Client: The target is a protein-tyrosine phosphatase from Mucoromycotina, possibly just one domain of it.

Target sequence: MPGLPPLIPPFRFAAVEDNVFRGGFPKLRNLRFIKRLHLKTLLSLTPDPLPEEIQQFCNEQDITMIHLKVDKMKEDNIPLTYTRTIVAIQTIIDPTNLPIYIHCLDGSDVIGLVVGCLRKLEMWNTSSAMGEYLR

Starting antibody Fv, numbered sequentially along each chain: VH: EVQLVESGGGLVQPGGSLRLSCAASGFTLDDYAIHWVRQATGKGLEWVSGIYHDGNTYYPDSVKGRFTISRENAKNSLYLQMNSLRAGDTAVYYCARDLRPYAQIPSGLAVWGQGTTVTVSS VL: DIQMTQSPSTLSASVGDRVTITCRASQSSTNSLAWYQQKPGKAPKLLIYKASTLQSGVPSRFSGSGSGTEFTLTISSLQPDDFATYYCKQGRTHVTFGQGTKVEIK

A model of the two together, with the target as the first chain:
């Protein structure tokens, strides 16, 4: 059966954990792949919101789009504020937002920081002493 | 509690100007899309402006160029500057907040104020 | 701009009736499609968002259905508190309301 082009994941796509995915900016060529994730939420950590053609896809698939504006990366500095990192983490840990795809422009530094912070928070919450202290 | 309170309505002559205010409490206004929606007596709802968390503003053609939405984060307040007012601008004006913070597309206007009345008459 | 056509404009019904209101959009609107209830002298109240998700505190007799360009609000068993005007709404950067449906006592 000649036919369907291969599914193309977004640049640097990876699963972080069950129902949590990460990668680069989604393109039209990625949409068949993204559809198979059955996303509830697409979280953008980018200078600009998703373009109209991606918005149309999200509307059709009932995907909630959340945009946390993050300025373009400058040399040696990740342009993600503490407040924006907390909002991203809160979005990811809320099970009503899952499955979620979190992305920046290239799928690297900004997303790596967010995932790193998530991992540290998960380690803290498993510690009884730190759990009490955070309360 | 989450609350929006409009003020600044009144009687104004055609061609005049008026500034509406909307004070937000119980949430950070800057995190949400906020809108002005108006309703003339006996008529339906009409959207007249929106400002998104990223600061982008939007208007329908009926008010574009005459109305300006803005916000003052220090006061957690939203404004609508209305210039070149016409009889057709007579309405109750509501401010309304979107359901979700940081939403790129509004899901639904979950929080409404009680409205402030603007009357444009000679 | 996306156009919204809501029908009927007026609907007469009795307590206990099943009531259905239809909204059509000129473009696909599922993710931004919401339903509002408004009583005289009051601000609108959000009932349903994303076409079918019930807002917190709204009675379960209200339901939304549809996708793409055609949407329906249903009240399964009309109560005295439900006599009001109902609006659909859609929007991305620009917001559009339907013209409204007044539900009156028969």
């Amino acid at each position: 059966m000649p036919g369907l082009p291969p599914l193309i994941p977004p640049f640097r796509f990876a699963a972080v954990e069950d129902n949590v995915f990460r990668g680069g900016f989604p393109k039209l060529r990625n949409l068949r792949f993204i559809k198979r994730l059955h996303l509830k939420t697409l979280l953008s950590l980018t200078p600009d919101p998703l373009p109209e053609e991606i918005q149309q896809f999200c509307n059709e698939q009932d995907i909630t789009m959340i945009h946390l504006k993050v300025d373009k990366m400058k040399e040696d500095n990740i342009p993600l504020t503490y407040t924006r990192t907390i909002v991203a983490i809160q979005t990811i840990i809320d099970p009503t937002n899952l499955p979620i795809y979190i992305h920046c422009l290239d799928g690297s530094d900004v997303i790596g920081l967010v995932v790193g912070c998530l991992r540290k928070l998960e380690m803290w919450n498993t510690s009884s002493a730190m759990g009490e202290y955070l309360r | 509690e989450v609350q929006l309170v409009e003020s600044g309505g009144g009687l104004v002559q055609p061609g005049g100007s008026l500034r509406l205010s909307c004070a937000a409490s119980g949430f950070t206004l800057d995190d949400y899309a906020i809108h002005w929606v108006r309703q003339a007596t006996g008529k339906g709802l009409e959207w007249v402006s929106g400002i998104y968390h990223d600061g982008n503003t939007y208007y329908p053609d009926s008010v574009k160029g005459r109305f300006t939405i803005s916000r003052e984060n220090a006061k957690n307040s939203l404004y609508l500057q209305m210039n070149s007012l016409r009889a057709g601008d007579t309405a109750v004006y509501y401010c309304a907040r979107d359901l979700r913070p940081y939403a790129q597309i509004p899901s639904g206007l979950a929080v409404w104020g009680q409205g402030t009345t603007v009357t444009v008459s000679s | 701009d996306i156009q919204m056509t809501q029908s009927p404009s007026t609907l007469s019904a009795s307590v206990g009736d099943r009531v259905t209101i239809t909204c059509r959009a000129s473009q696909s609107s599922t993710n931004s499609l919401a339903w509002y209830q408004q009583k005289p002298g009051k601000a609108p109240k959000l009932l349903i968002y994303k076409a079918s998700t019930l807002q917190s505190g709204v009675p379960s007799r209200f339901s939304g259905s549809g996708s793409g360009t055609e949407f329906t609000l249903t009240i399964s068993s009309l109560q005295p508190d439900d006599f009001a005007t109902y609006y659909c709404k859609q929007g991305r950067t620009h917001v559009t309301f339907g013209q409204g449906t007044k539900v009156e006592i028969k």

Consultant: All structures and binding effects discussed here are computed predictions rather than measurements.

Client: The first round is H:Q104L + L:N31D + L:R92T, where H: and L: mark the antibody's heavy and light chains and unprefixed residues are the target's. H:Gln104, in CDR-H3, rests against Pro49, Leu50 and Met65 and hydrogen-bonds to the backbones of the latter two. L:Asn31 touches Asn59, and L:Arg92 grazes Gln55. What happens?

Consultant: Predicted affinity decreases, and no reliable binding pose emerges. Leucine cannot form glutamine's side-chain hydrogen bonds, which may matter, but any of the three mutations could be responsible.

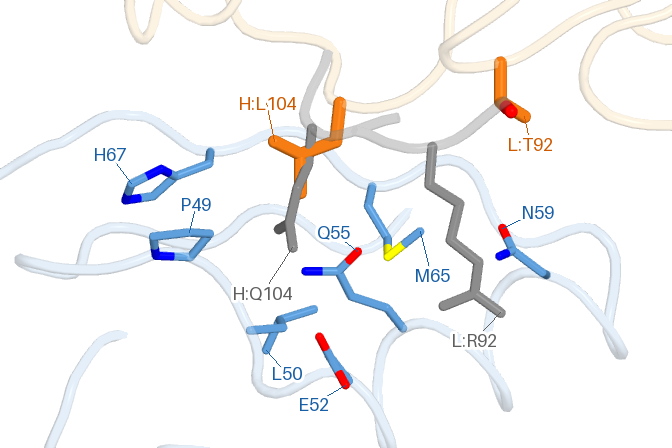
H:Q104L and L:R92T near Pro49, Leu50, Gln55 and Met65, with old side chains gray, new ones orange and target residues blue. These views use one predicted model apiece and draw its polar contacts as dashes; the text follows the consensus of the predictions, so the two can differ.

Client: What about H:Y102D + H:Q104R + L:S28K? Besides replacing H:Gln104, this changes H:Tyr102, which pairs backbone to backbone with His67 and lies against Leu68 and Val87. L:Ser28 brushes Gln56 and Asn59.

Consultant: This is a poorer predicted binder, with no dependable pose. Putting charged aspartate beside hydrophobic Leu68 and Val87 is one plausible cause.

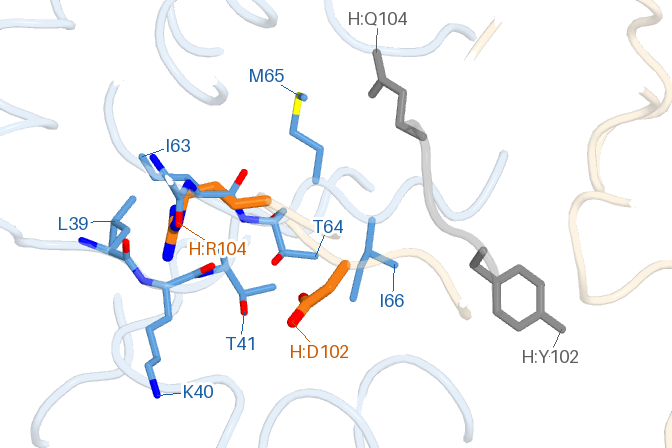
H:Q104R and H:Y102D laid onto the earlier design's pose, with target residues including Asp62, Thr64, Met65 and Ile66.

Client: And H:Q104Y + L:N31Q, changing the residues beside Met65 and Asn59, respectively?

Consultant: The pair is predicted to be damaging, and the model cannot place the antibody with confidence. Both side chains grow, so crowding is possible.

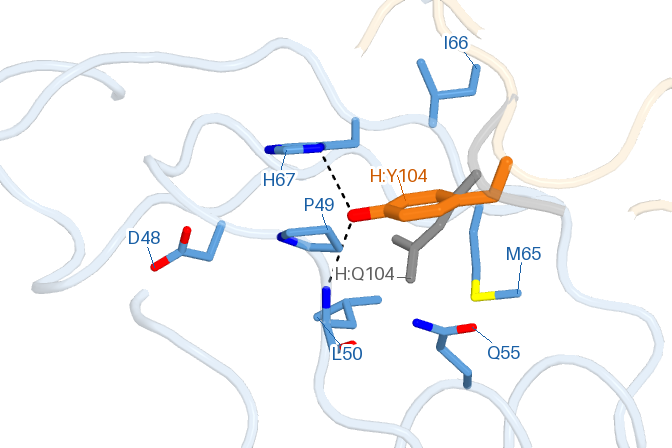
H:Q104Y with Pro49, Leu50, Met65 and His67.

Client: Next is H:H53Y + H:R100L + H:Q104D. H:His53, in CDR-H2, hydrogen-bonds to the His67 backbone, H:Arg100 leans on Thr64, and H:Gln104 still sits by Met65.

Consultant: Predicted affinity decreases, again without a trustworthy pose. Every replacement of H:Gln104 so far accompanies a loss, though always alongside other mutations.

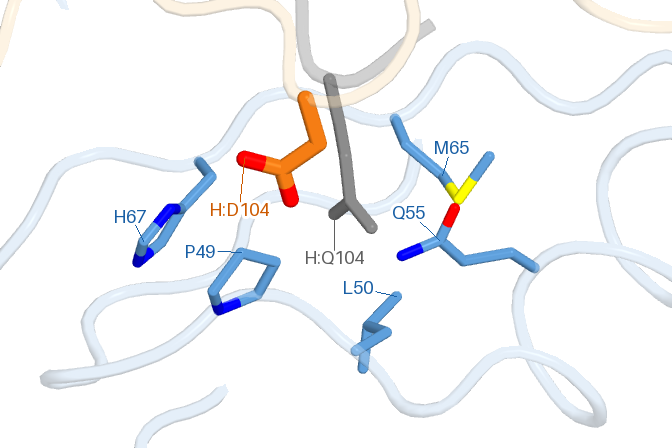
H:Q104D with Pro49, Leu50, Gln55 and Met65.

Client: What does H:H53Y do alone, at that contact with the His67 backbone?

Consultant: It is predicted to be damaging by itself, leaving the pose uncertain. The larger tyrosine probably cannot reproduce histidine's hydrogen-bond geometry. This mutation could therefore account for the previous round's loss too.

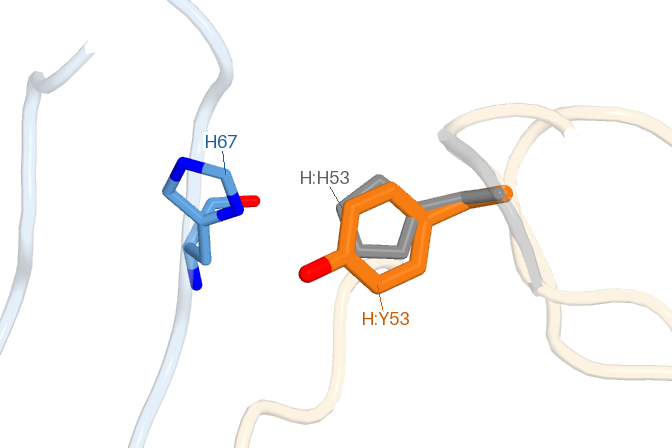
H:H53Y laid onto the earlier design's pose, beside His67.

Client: How about H:I105N? This CDR-H3 isoleucine nestles against Gln55 and Met65.

Consultant: Predicted affinity increases greatly, making this the best design so far. H:Asn105 hydrogen-bonds to Asn59 and the backbones of Ile63 and Met65, while touching Thr64 and Met65. Its amide can both donate and accept hydrogen bonds, which likely suits the exposed backbone at this strand's edge.

The pose also shifts. H:Gln104 leaves Pro49 and Leu50 for His67, the L:Thr30 backbone bonds to Asp62, and L:Asn31 bonds to the Lys40 backbone.

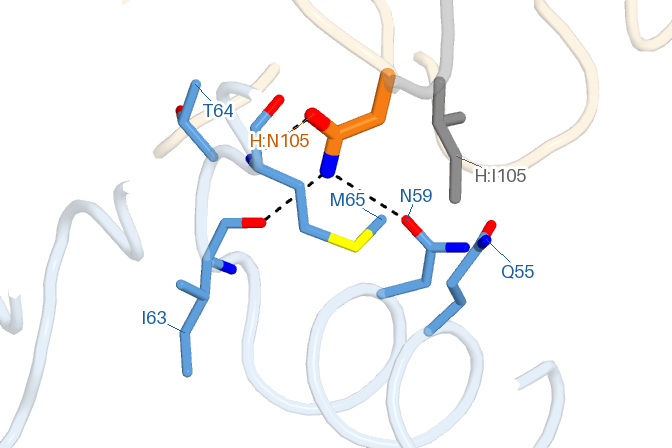
H:I105N with Gln55, Asn59, Ile63, Thr64 and Met65.

Client: With that carried forward, what of H:Y102E + L:S32L? H:Tyr102 still pairs with His67 and contacts Leu68 and Val87, while the L:Ser32 backbone hydrogen-bonds to Asp62.

Consultant: The result is a much poorer predicted binder that lacks a credible pose. As with aspartate earlier, an acid at H:102 seems mismatched to the hydrophobic patch, although the leucine may contribute.

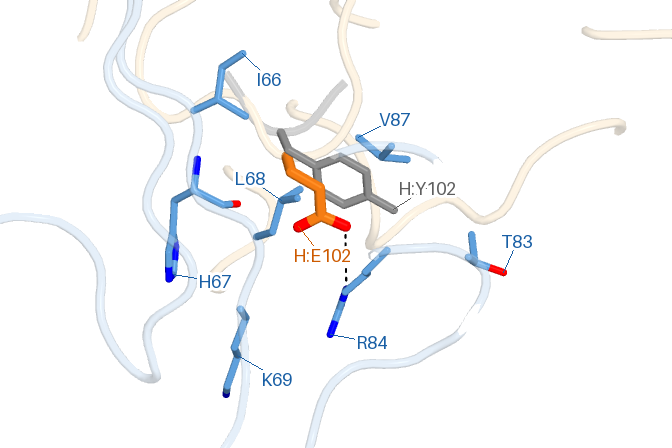
H:Y102E with His67, Leu68, Arg84 and Val87.

Client: Then comes H:R100F + H:N105T. H:Arg100 touches Thr64 and hydrogen-bonds to Asn97, and H:Asn105 links Asn59 with the Ile63 and Met65 backbones.

Consultant: Predicted affinity decreases sharply. H:Phe100 finds no lasting contact, and H:Thr105 only skims Ile63, Thr64 and Met65. Threonine is polar, but probably too short to span asparagine's partners.

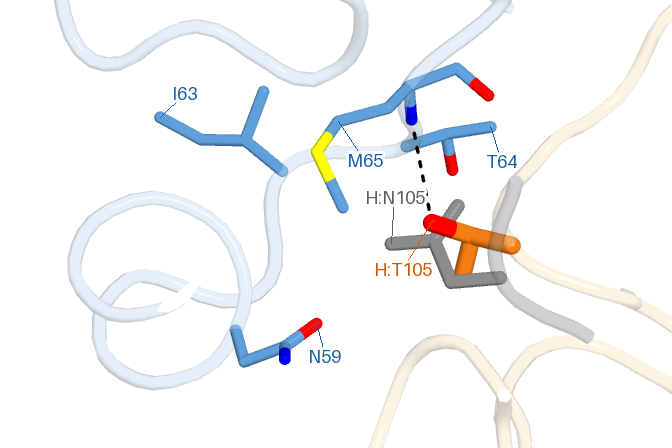
H:N105T with Asn59, Ile63, Thr64 and Met65.

Client: And H:Y102I + H:N105T + H:P106L? That changes the ring on Leu68 and Val87, the asparagine at the strand's edge, and a proline with no stable target contact.

Consultant: Together they are predicted to be severely damaging, and no convincing pose is found. Threonine may again forfeit the hydrogen bonds, while replacing the ring and the rigid proline could reshape CDR-H3.

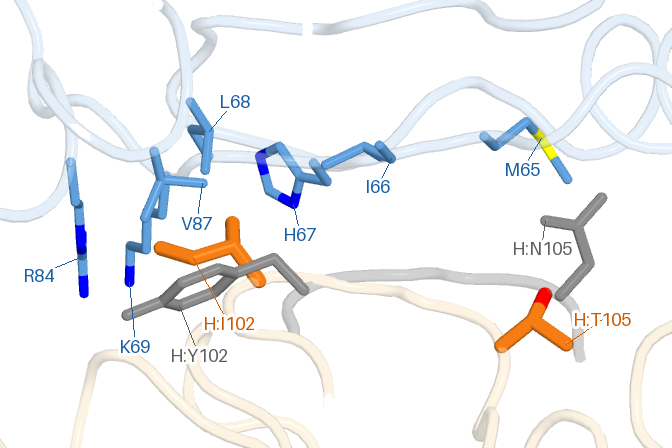
H:Y102I and H:N105T with Met65, His67, Leu68 and Val87.

Client: What about L:T53V, in CDR-L2, where threonine only just reaches Thr96?

Consultant: It is predicted to be tolerated, with essentially no change, and is not kept. L:Val53 settles against Thr96, but exchanging a hydroxyl for a methyl apparently matters little here.

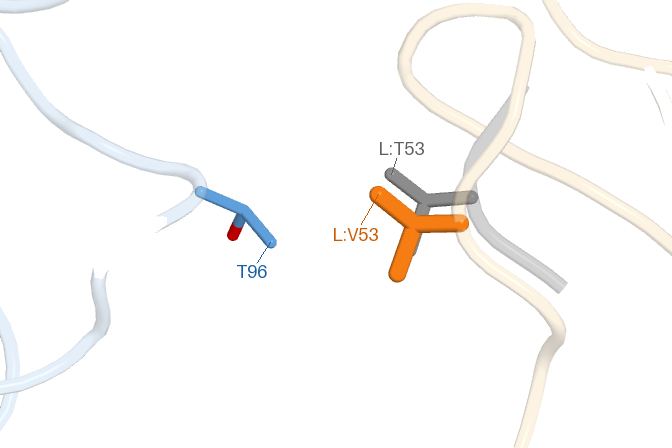
L:T53V beside Thr96.

Client: Next is H:R100I + H:N105D. The arginine contacts Thr64 and Asn97, and the asparagine bonds to Asn59, Ile63 and Met65.

Consultant: This is a far poorer predicted binder. H:Ile100 rests on Ile66, but H:Asp105 hardly reaches Met65. L:Thr30 and L:Asn31 also lose hydrogen bonds to Asp62 and Lys40, despite some new contacts. Aspartate has asparagine's shape but no side-chain donor, so it probably cannot satisfy backbone carbonyls.

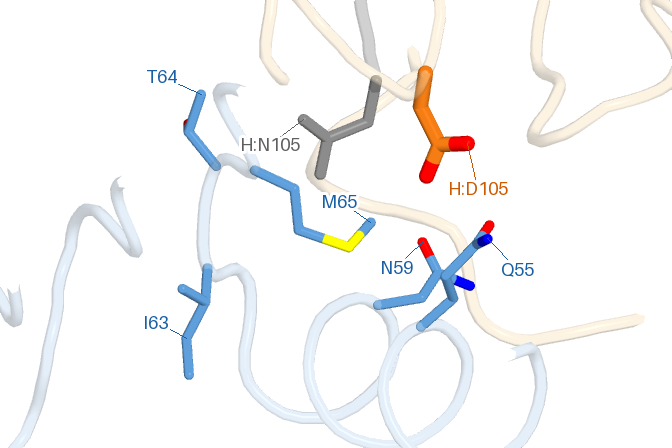
H:N105D with Asn59, Ile63, Thr64 and Met65.

Client: How does H:N56K + H:A110D + L:T53V fare? Neither H:Asn56 nor H:Ala110 holds a target contact, and L:Thr53 grazes Thr96.

Consultant: The combination is predicted to be advantageous and becomes the best design so far. H:Lys56, in CDR-H2, forms a salt bridge with Glu52 on a target helix. L:Val53 meets Thr96, and H:Asp110 makes no consistent contact. Since valine alone was neutral, the salt bridge is the likeliest explanation, though an indirect effect of the aspartate remains possible.

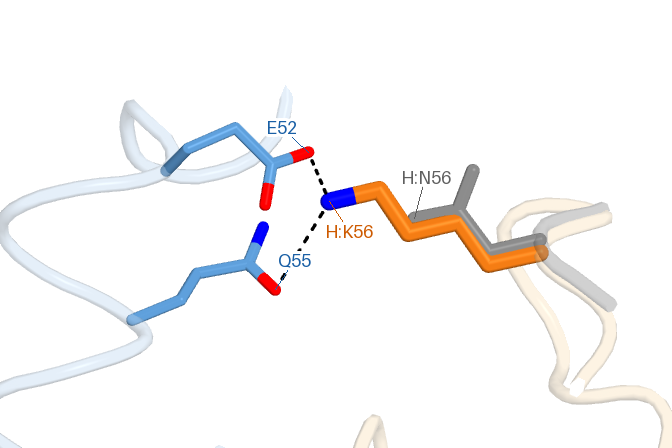
H:N56K with Glu52 and Gln55.

Client: From there, what about H:R100I + H:Y102F? H:Arg100 now touches Thr64 and Ile66 and bonds to Asn97. H:Tyr102 pairs with His67 and lies against Leu68, Arg84 and Val87.

Consultant: Predicted affinity increases, so both mutations join the best design so far. H:Ile100 keeps only the Ile66 contact, while H:Phe102 retains all of tyrosine's. A more hydrophobic surface may suit this patch, though neither mutation can be credited alone. Isoleucine's presence here also points to H:N105D as the cause of their earlier joint loss.

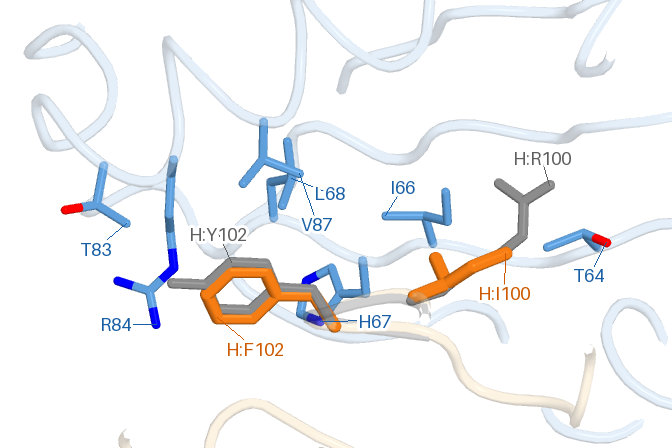
H:Y102F and H:R100I with Ile66, His67, Leu68, Arg84 and Val87.

Client: And H:N105Q, lengthening the amide that bonds to Asn59 and the Ile63 and Met65 backbones?

Consultant: Glutamine gives a poorer predicted binder. It makes the same contacts, so these do not explain the loss. Its extra flexibility may be costly to restrain.

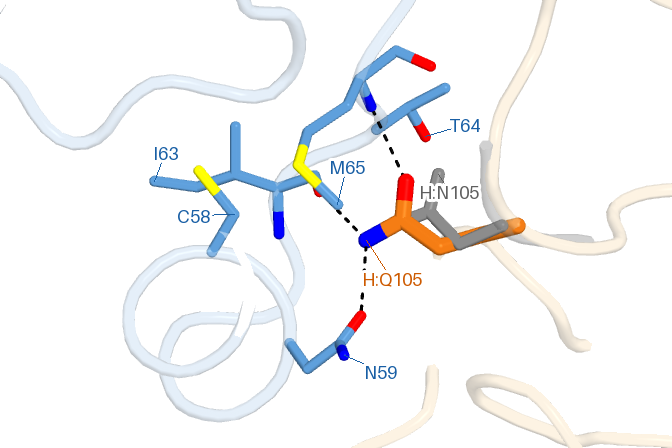
H:N105Q with Asn59, Ile63, Thr64 and Met65.

Client: What of L:N31R? This CDR-L1 asparagine sits against Asp62 and hydrogen-bonds to it, to Thr64 and to the Lys40 backbone.

Consultant: Predicted affinity stays about level, and asparagine is retained. L:Arg31 lies along Asp62, Ile63 and Thr64 without those bonds. L:Ser28 gains a bond to Asp62, while L:Arg92 loses one to the Asn59 backbone and H:Asn105 loses touch with Thr64. The gains and losses may roughly cancel.

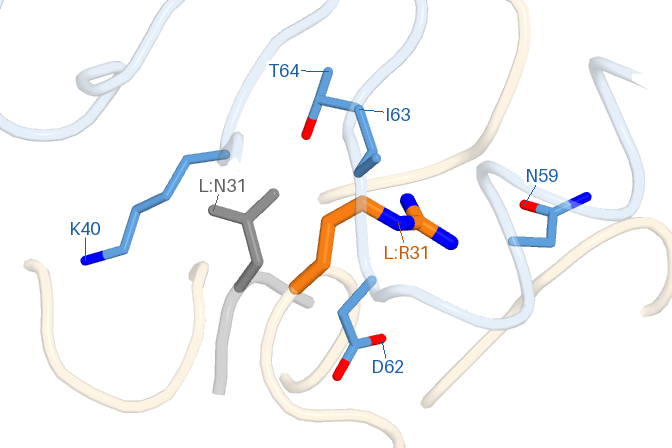
L:N31R with Lys40, Asp62, Ile63 and Thr64.

Client: How about H:A103S + H:N105S + L:S32E? H:Ala103 brushes Met65 and Ile66, H:Asn105 bridges Asn59 and the strand's edge, and L:Ser32 grazes Asp62.

Consultant: Predicted affinity decreases steeply. Both new serines bond to the Met65 backbone, but H:Ser105 misses Asn59 and Ile63. L:Glu32 has no steady partner, and L:Thr30 and L:Asn31 lose hydrogen bonds. Serine's short reach and repulsion between the glutamate and Asp62 could both contribute.

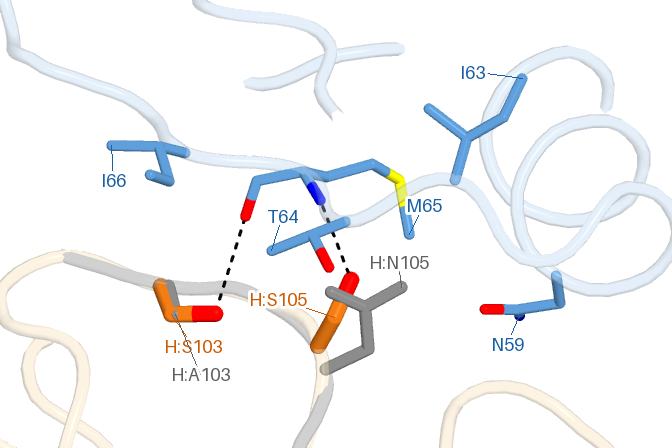
H:N105S and H:A103S with Asn59, Ile63, Met65 and Ile66.

Client: And L:S29K + L:N31W? L:Ser29 makes glancing contact with Asp62, and L:Asn31 bonds to Lys40, Asp62 and Thr64.

Consultant: These are predicted to be highly damaging. L:Lys29 finds no stable partner, and L:Trp31 lies against Gln55 and Asn59 in a shifted pose. H:Gln104 returns to Pro49 and Leu50, but the salt bridge from H:Lys56 to Glu52 and the bond from H:Asn105 to Asn59 disappear. Since flexible arginine was accommodated at L:31, tryptophan's rigid bulk is a reasonable suspect, though the lysine may share responsibility.

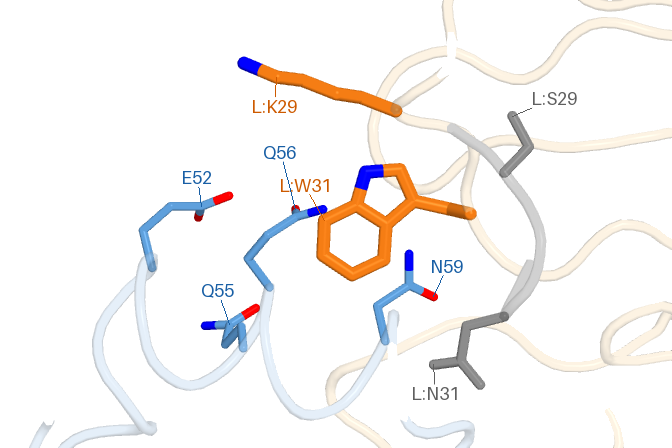
L:N31W and L:S29K, with the old binder laid onto the new pose near Glu52, Gln55, Gln56 and Asn59.

Client: Which design is best overall?

Consultant: The one carrying H:N56K + H:R100I + H:Y102F + H:I105N + H:A110D + L:T53V. It is a far better predicted binder than the start, and its interface is modelled with confidence.

Final sequence: VH: EVQLVESGGGLVQPGGSLRLSCAASGFTLDDYAIHWVRQATGKGLEWVSGIYHDGKTYYPDSVKGRFTISRENAKNSLYLQMNSLRAGDTAVYYCARDLIPFAQNPSGLDVWGQGTTVTVSS VL: DIQMTQSPSTLSASVGDRVTITCRASQSSTNSLAWYQQKPGKAPKLLIYKASVLQSGVPSRFSGSGSGTEFTLTISSLQPDDFATYYCKQGRTHVTFGQGTKVEIK

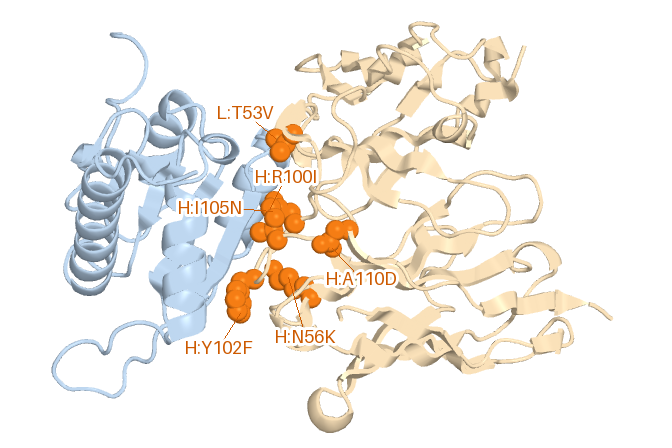
The whole final complex, with the target pale blue, the binder pale orange and side chains that differ from the start as orange spheres.

Client: What does this target want from a binder?

Consultant: The predictions favor a CDR-H3 lying along the strand from Thr64 to Leu68, with H:102 and H:104 pairing backbone to backbone with His67 and Met65. The clearest preference is asparagine at H:105, a short, neutral amide reaching Asn59 and the Ile63 and Met65 backbones. Beside it, they favor hydrophobic side chains: an aromatic ring at H:102 against Leu68, Arg84 and Val87, and isoleucine at H:100 against Ile66.

Around that core, they support a positive charge at H:56 facing Glu52, and asparagine or arginine at L:31 beside Asp62. Either threonine or valine serves at L:53.

They disfavor isoleucine or glutamine at H:105 and tyrosine at H:53, the latter tested in the starting pose. On evidence from combined mutations only, they also argue against threonine, serine or aspartate at H:105, acids at H:102, tryptophan at L:31, and replacing H:Gln104 or L:Ser32.